The target was 2-amino-4-hydroxy-6-hydroxymethyldihydropteridine pyrophosphokinase from Acinetobacter.

Target sequence: MNANDTIFALALASNFQPKQHLTWAIQQLACLGTLELSHVYQIPCRDGVGEDYLNCACILRSHLSSQDLQDLLKDLEQHTGRVRPSHKISLDIDLIAWGKQLSELQLNQKKMPFAPDVKIPMYELIASDDFSYTETVNYPKIRLPLESIDCAIAAS

Starting minibinder sequence: MSRRRNLSPAERQRRLARRIRRRAPLLFKRLEEVARERGIKSEEELDELFEEMQREIRRAARAAQ

Co-folded model of the target and the binder:
Amino acid sequence: MNANDTIFALALASNFQPKQHLTWAIQQLACLGTLELSHVYQIPCRDGVGEDYLNCACILRSHLSSQDLQDLLKDLEQHTGRVRPSHKISLDIDLIAWGKQLSELQLNQKKMPFAPDVKIPMYELIASDDFSYTETVNYPKIRLPLESIDCAIAAS
Amino acid sequence: MSRRRNLSPAERQRRLARRIRRRAPLLFKRLEEVARERGIKSEEELDELFEEMQREIRRAARAAQ
Repeated sequence: MNANDTIFALALASNFQPKQHLTWAIQQLACLGTLELSHVYQIPCRDGVGEDYLNCACILRSHLSSQDLQDLLKDLEQHTGRVRPSHKISLDIDLIAWGKQLSELQLNQKKMPFAPDVKIPMYELIASDDFSYTETVNYPKIRLPLESIDCAIAAS
Repeated sequence: MSRRRNLSPAERQRRLARRIRRRAPLLFKRLEEVARERGIKSEEELDELFEEMQREIRRAARAAQ
């Protein structure tokens, strides 16, 4: 059922066709296990020159190994393309944490320190000091055009 | 060599992941090609094309099953 699932905490971001890229990515991930999703936030680009990002987090419970998931995420990012030279990011999906229990996740040191665009959505799913953010910020929440997911069709 | 009738959940998920990895580059390469052919530059038009291509892929996948 779920005793041997690995829990993956993922951070998703896009500032180029962000509704479509995030919706597509979420649909692919949902085929690979059980998915919980944060709100999607509209957050300004940190260096001020790009379009606003849409950012969200998800928890994926899956039988995939950490390596299999990381290989998939790398391919999804790579194949969604990037307009160059550009501050346009079609899709970033970062593995933030993983483990067997939500209360005892191992943090991905390669992705630290976590920025507010990761912390704000992630805290909704993991109420840990690692994701707490002290400023009260009311970024707009954006609705994605999510539909029923058909794993056989989405993956074929 | 395999006489398996039921795949474990892990094996099913690995097969789905491999299929996604195979299909993703085809979708996005095709999106880029069609957008260039049609001279599409606006984000709204690109969004509409994205949805169109996904519908086409889903329809083709259902027909092949």

All structures and binding effects described here were predicted by computation rather than measured in the laboratory.

## Candidate 1: F28N

Phe28, in the binder's first helix, rested against His21, Trp24, His79 and Thr80 of the target. The model indicated that F28N greatly weakened the interface relative to the parent, the best design so far and here the starting sequence. No reliable complex was obtained, and the change was dropped. A small polar amide probably could not replace a broad nonpolar ring among these mostly aromatic neighbors.

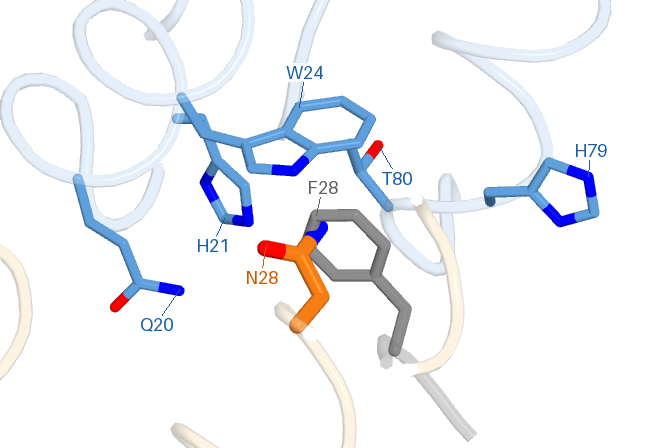
The F28N site, with the old side chain in gray, the new one in orange, and target residues including His21, Trp24, His79 and Thr80 in blue. In every panel, a dashed line is a polar contact in that particular model; the text goes by what most predictions agree on, which may be fewer bonds.

## Candidate 2: R21F and L46V

The binder's Arg21 lay against the target's Asp71, Leu72 and Asp75, forming a salt bridge with Asp75, while Leu46, in the second helix, touched the target's Gln17. The predicted effect of R21F with L46V on binding was strongly detrimental. The binder could not be placed with confidence, and the parent was kept. Phenylalanine cannot form a salt bridge, a plausible cause, although this candidate could not separate the two changes.

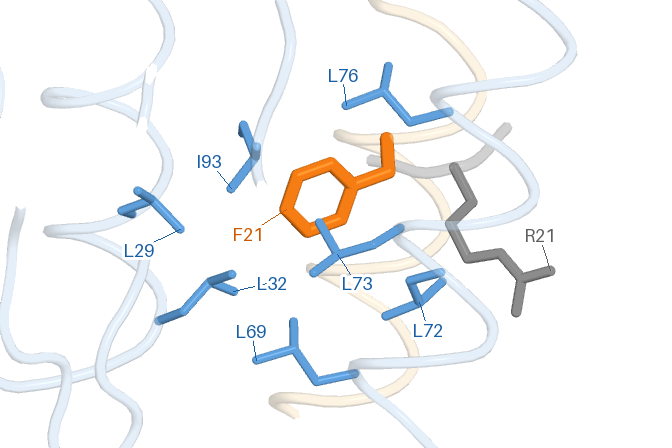
R21F with target residues including Leu32, Leu69, Leu72 and Leu76.

## Candidate 3: A17W and I20H

In the first helix, Ala17 only grazed the target's Leu32, Leu64 and Leu72, whereas Ile20 packed against Gln28, Leu32 and Leu72. Compared with the parent, the A17W/I20H variant ranked far lower for predicted binding. It gave no dependable structure and was set aside. Tryptophan may have been too bulky for the space, histidine too polar for the leucine-rich surface, or both.

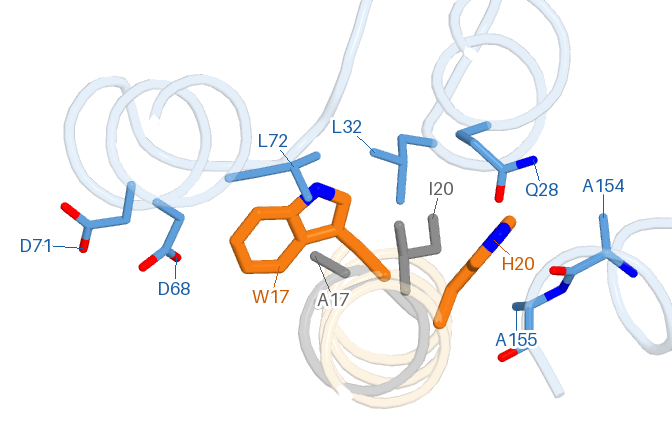
A17W and I20H laid onto the parent's pose, with target residues including Gln28, Leu32 and Leu72.

## Candidate 4: F50E

Phe50, in the binder's second helix, contacted the target's Gln20, His21 and Trp24, sharing the last two with Phe28. Against the target, the F50E form was predicted to perform much worse than the parent. Its binding mode was unresolved, and it was discarded. Glutamate presumably removed aromatic packing while bringing a charge to a place where shedding water would be costly.

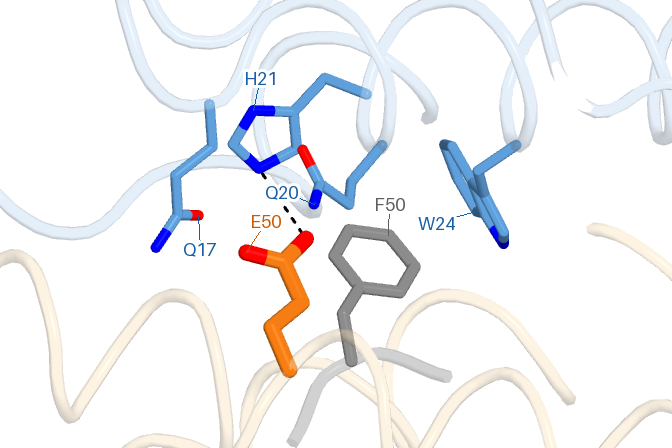
F50E with the target's Gln17, Gln20, His21 and Trp24.

## Candidate 5: F28H

F28H put an imidazole in place of the phenyl ring that met the target's His21, Trp24, His79 and Thr80. According to the model, the change probably impaired recognition severely. No trustworthy pose emerged, so the parent stood. Histidine is flat and aromatic but smaller and more polar than phenylalanine, suggesting that the site needed hydrophobic surface as well as a ring.

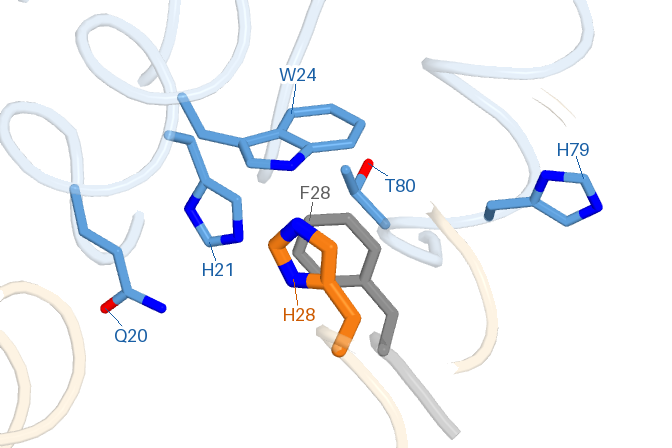
F28H with target residues including His21, Trp24, His79 and Thr80.

## Candidate 6: I20N and L46Y

These changes replaced the binder's Ile20, which lay on the target's Gln28, Leu32 and Leu72, and its Leu46, which met Gln17. The I20N/L46Y variant was predicted to bind far more weakly than the parent. It lacked a credible bound arrangement and was not retained. As with I20H, a polar group facing the target's leucines was a likely liability, but the bulky tyrosine could also have been responsible.

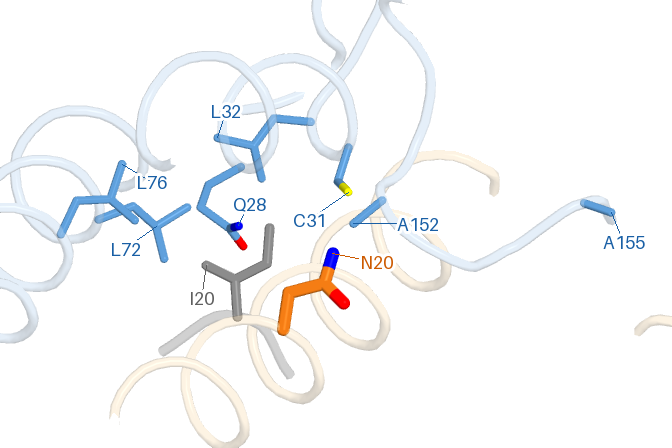
I20N with target residues including Gln28, Cys31, Leu32 and Leu72.

## Candidate 7: A17S and R21F

A17S added a hydroxyl to the alanine that skimmed the target's Leu32, Leu64 and Leu72, while R21F replaced the arginine paired with its Asp75. The model indicated that together they weakened the interface sharply. The complex was again uncertain, and neither change was kept. Both candidates containing R21F had fared badly, pointing toward the missing salt bridge, although each carried a second change.

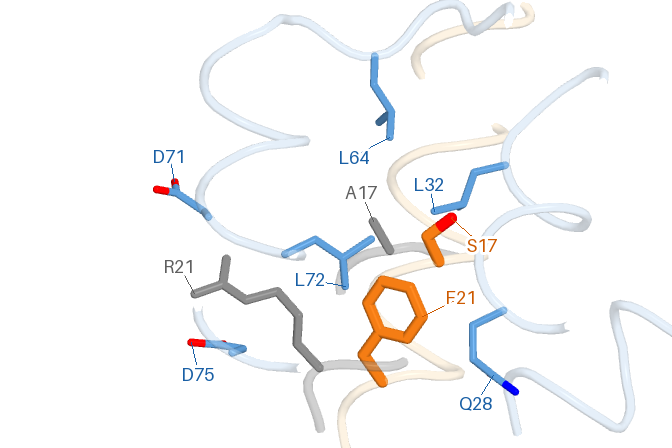
A17S and R21F laid onto the parent's pose, with target residues including Leu64, Asp71, Leu72 and Asp75.

## Candidate 8: R21Q

R21Q alone substituted a neutral polar side chain for the arginine that reached the target's Asp71, Leu72 and Asp75. Its computed effect on binding was detrimental. The binder shifted, and Gln21 instead lay against the target's His79, with a backbone hydrogen bond between them. The binder's Phe28, Leu31 and Leu46 gained contact with the target's Gln20, but Ala10 lost His63, and Gln13 lost hydrogen bonds to Ser62 and the His63 backbone. The salt bridge therefore appeared to help position the first helix, and Arg21 stayed.

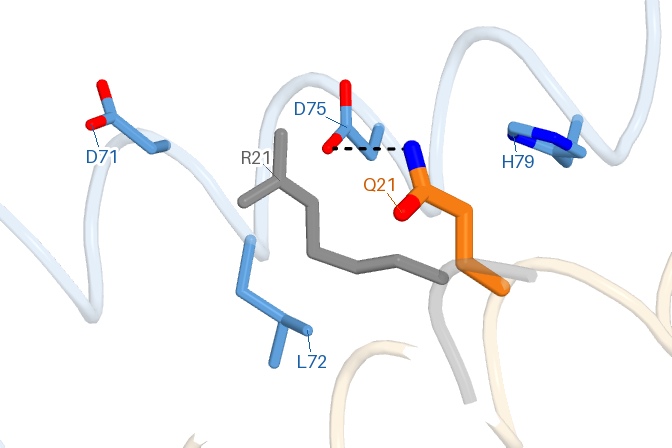
R21Q with the target's Asp71, Leu72, Asp75 and His79.

## Candidate 9: E51M and R58Y

In the second helix, Glu51 hydrogen-bonded to the target's Gln20, and Arg58 touched its Ile153. Set against the parent, the E51M/R58Y variant ranked lower for predicted binding. Met51 lay against the target's Pro145 and Glu147 instead, and Tyr58 remained on Ile153. The binder's Leu16 also reached Ala155, and its Gln54 hydrogen-bonded to Gln27. These gains may not have offset the lost bond to Gln20, but the changes were never tested separately, and both were dropped.

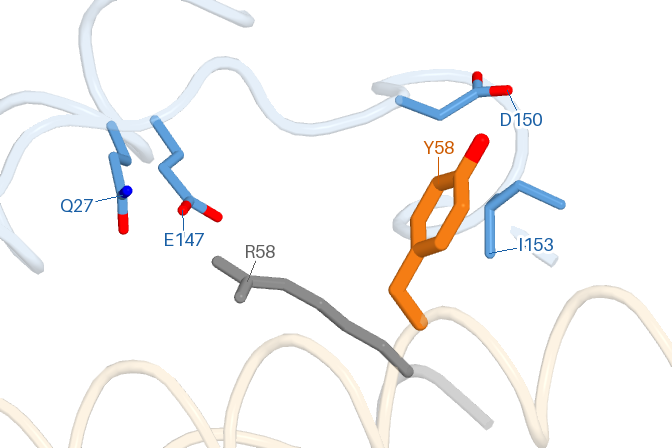
R58Y with the target's Gln27, Glu147, Asp150 and Ile153.

## Candidate 10: L46V

L46V, now tested alone, shortened the binder side chain resting on the target's Gln17. This form was predicted to perform worse than the parent. Val46 still touched Gln17, so the contacts offered no clear explanation. Valine's shorter reach, or the poorer fit of a β-branched residue in a helix, may have mattered. Leucine was retained.

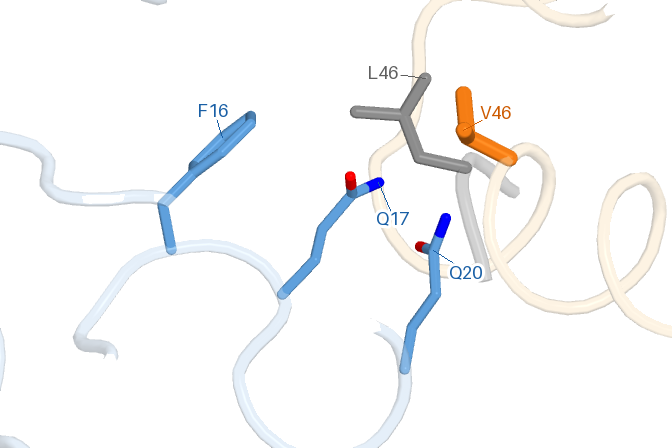
L46V with the target's Phe16, Gln17 and Gln20.

## Candidate 11: Q13T

Gln13, early in the first helix, touched the target's Leu32, His63 and Leu64, and hydrogen-bonded to Ser62, His63 and the backbones of Leu32 and His63. According to the model, Q13T probably enhanced recognition of the target. Thr13 packed against Leu32 and Leu64 without those hydrogen bonds. The binder's Arg19 gained contact with Ile153 and its Gln54 bonded to Gln27, while Ala10 left His63 and Arg58 left Ile153. A compact side chain bearing a methyl group may have suited the two leucines better than a flexible amide, whose exposed hydrogen bonds competed with water. This candidate became the parent.

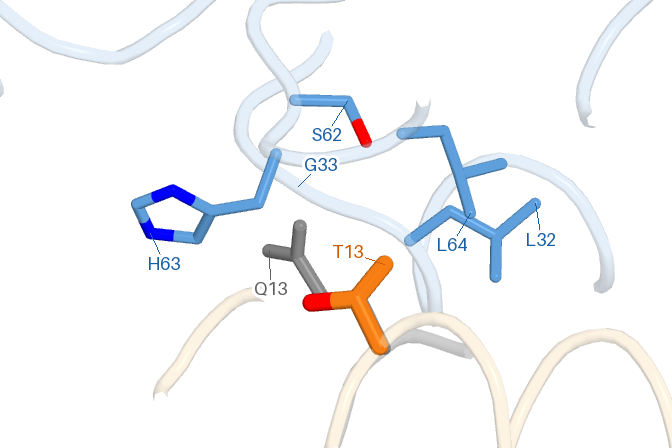
Q13T with target residues including Leu32, Ser62, His63 and Leu64.

## Candidate 12: P25A and I40L

Pro25, within the binder's first helix, touched the target's His79, whereas Ile40, in the loop between the helices, had no consistent target contact. The P25A/I40L variant was predicted to bind better than the parent. Ala25 still met His79, and Leu40 still made no lasting contact. The binder's Ile20 gained Cys31, and its Glu43 gained Phe16 and a salt bridge to Lys88. The contacts of binder Arg21 with Asp71, Ala24 with His79 and Gln54 with Gln27 were lost.

Replacing proline restores a backbone hydrogen-bond donor and may have let the helix settle differently, but the loop change could equally have contributed. Both were carried forward with Q13T in the new parent.

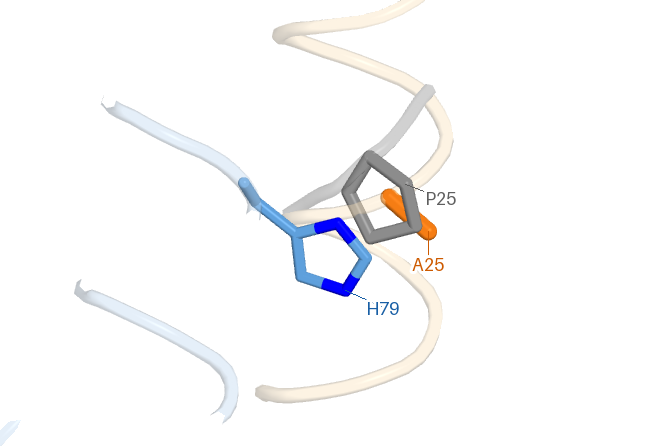
P25A with the target's His79.

## Candidate 13: L46M

In this parent, Leu46 packed against the target's Phe16 and Gln17 and shared a backbone hydrogen bond with Gln17. The model indicated that L46M left the strength of the interface about the same. Met46 kept both interactions with Gln17 but not the Phe16 contact, and the binder's Arg14 gained a salt bridge to Asp68. Long, nonpolar and unbranched, methionine seemed an adequate substitute for leucine. With no clear advantage, it was not adopted.

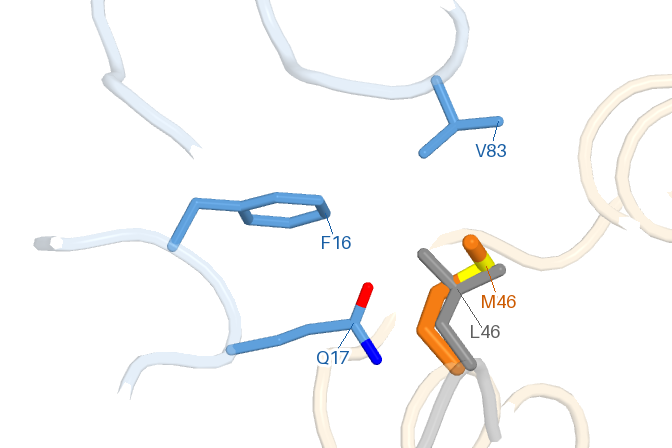
L46M with the target's Phe16, Gln17 and Val83.

## Candidate 14: F28Q

Phe28 still sat against the target's His21, Trp24, His79 and Thr80. The predicted effect of F28Q on binding was heavily detrimental. No convincing complex formed, and phenylalanine was kept. Glutamine reaches farther than asparagine, so its similar result supported the inference that this site needed a large nonpolar face.

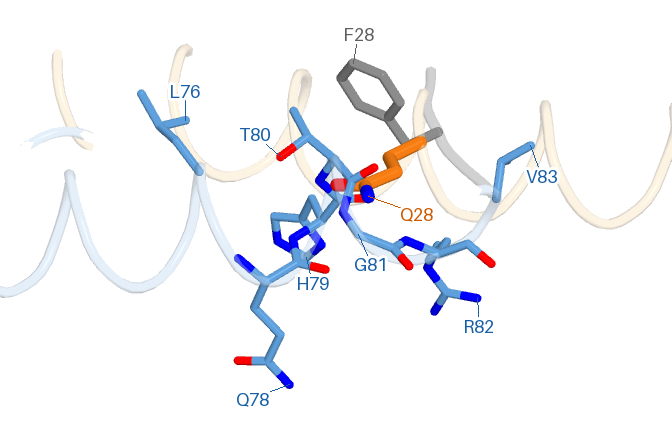
F28Q laid onto the parent's pose, with target residues including Leu76, His79, Thr80 and Arg82.

## Candidate 15: T13R

T13R replaced the threonine nestled against the target's Leu32 and Leu64. Relative to the parent, this variant ranked far lower for predicted binding. It could not be positioned reliably and was discarded. The site had accommodated glutamine and preferred threonine, so arginine was probably too long, or its charge too unfavorable beside the leucines.

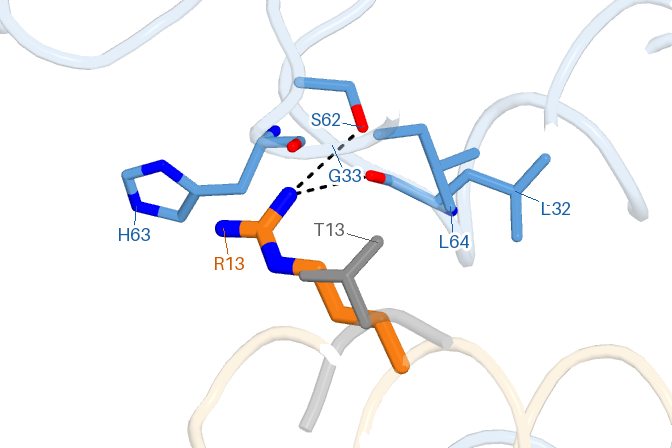
T13R with target residues including Leu32, Ser62, His63 and Leu64.

## Candidate 16: L46I

L46I exchanged the leucine on the target's Phe16 and Gln17 for its isomer. This form was expected to perform worse against the target than the parent did. Ile46 touched the target's Val83 instead, and the binder's Glu43 lost its packing and hydrogen bond with Gln17. New contacts from binder Arg21 to Asp71 and Leu31 to Val83 evidently did not compensate. Since valine had also ranked lower while methionine was tolerated, β-branching was the likeliest problem, and Leu46 remained.

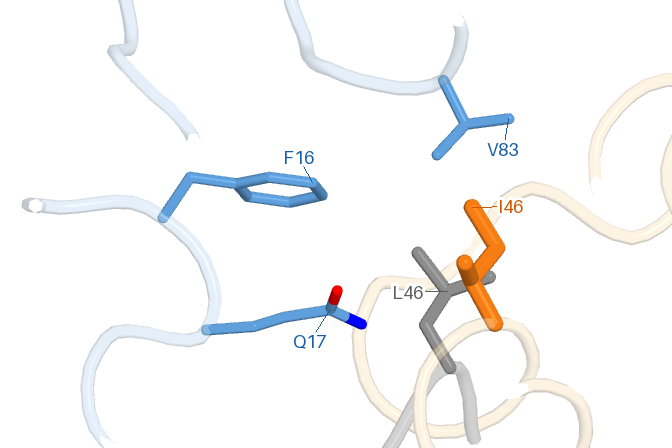
L46I with the target's Phe16, Gln17 and Val83.

## Candidate 17: A10N

Ala10, near the start of the first helix, only brushed the target's His63. According to the model, A10N probably impaired recognition to a large degree. Asn10 remained just as marginal to His63, while the binder's Ala17 lost contact with Leu64 and its Ile20 with Leu72. The local contact did not explain so large an effect. Asparagine favors helices less than alanine and may have disturbed the packing farther along. The change was not kept.

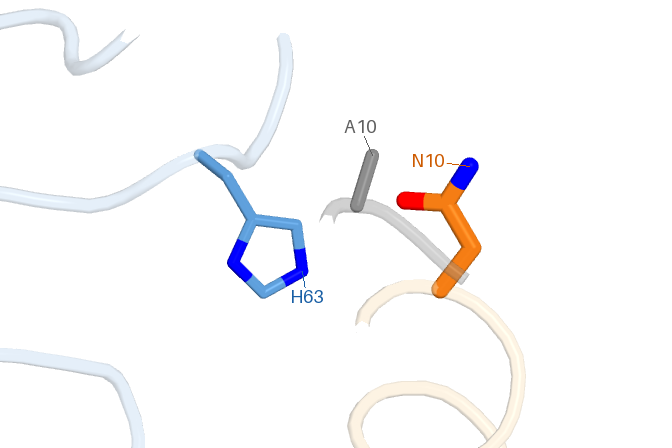
A10N with the target's His63.

## The final design and the target's preferences

The best design was candidate 12, which carried Q13T, P25A and I40L and ranked far above the starting sequence for predicted binding, with a confidently modelled interface.

Final sequence: MSRRRNLSPAERTRRLARRIRRRAALLFKRLEEVARERGLKSEEELDELFEEMQREIRRAARAAQ

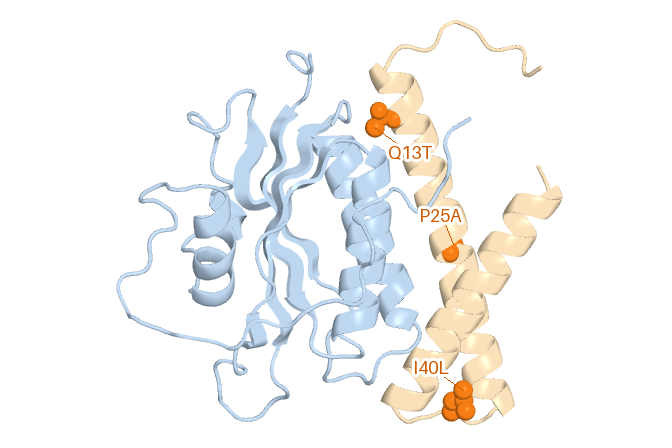
The final complex, with the target in pale blue, the binder in pale orange and the side chains that differ from the start as orange spheres.

The predictions favored two nonpolar anchoring regions. In one, the binder's Phe28 and Phe50 covered the target's His21 and Trp24, and every polar or charged replacement tried was highly damaging. In the other, compact Thr13, small Ala17 and aliphatic Ile20 met the target's Leu32, Leu64 and Leu72. The evidence for positions 17 and 20 came only from paired changes.

Around these anchors, the predictions favored a positive charge at binder position 21, opposite the target's Asp75, and leucine or methionine at 46, beside Gln17. The binder's Glu43 and Asp47 also hydrogen-bonded to Gln17, and its Glu43 and Glu32 formed salt bridges with Lys88 and Arg82, respectively, though none of the three was varied. Ala25 and Leu40 were favored as a pair.

The predictions argued against polar residues at 28, glutamate at 50, loss of the charge at 21, arginine at 13, β-branched side chains at 46 and asparagine at 10. As Q13T showed, a well-fitting side chain could be favored over one that made more hydrogen bonds.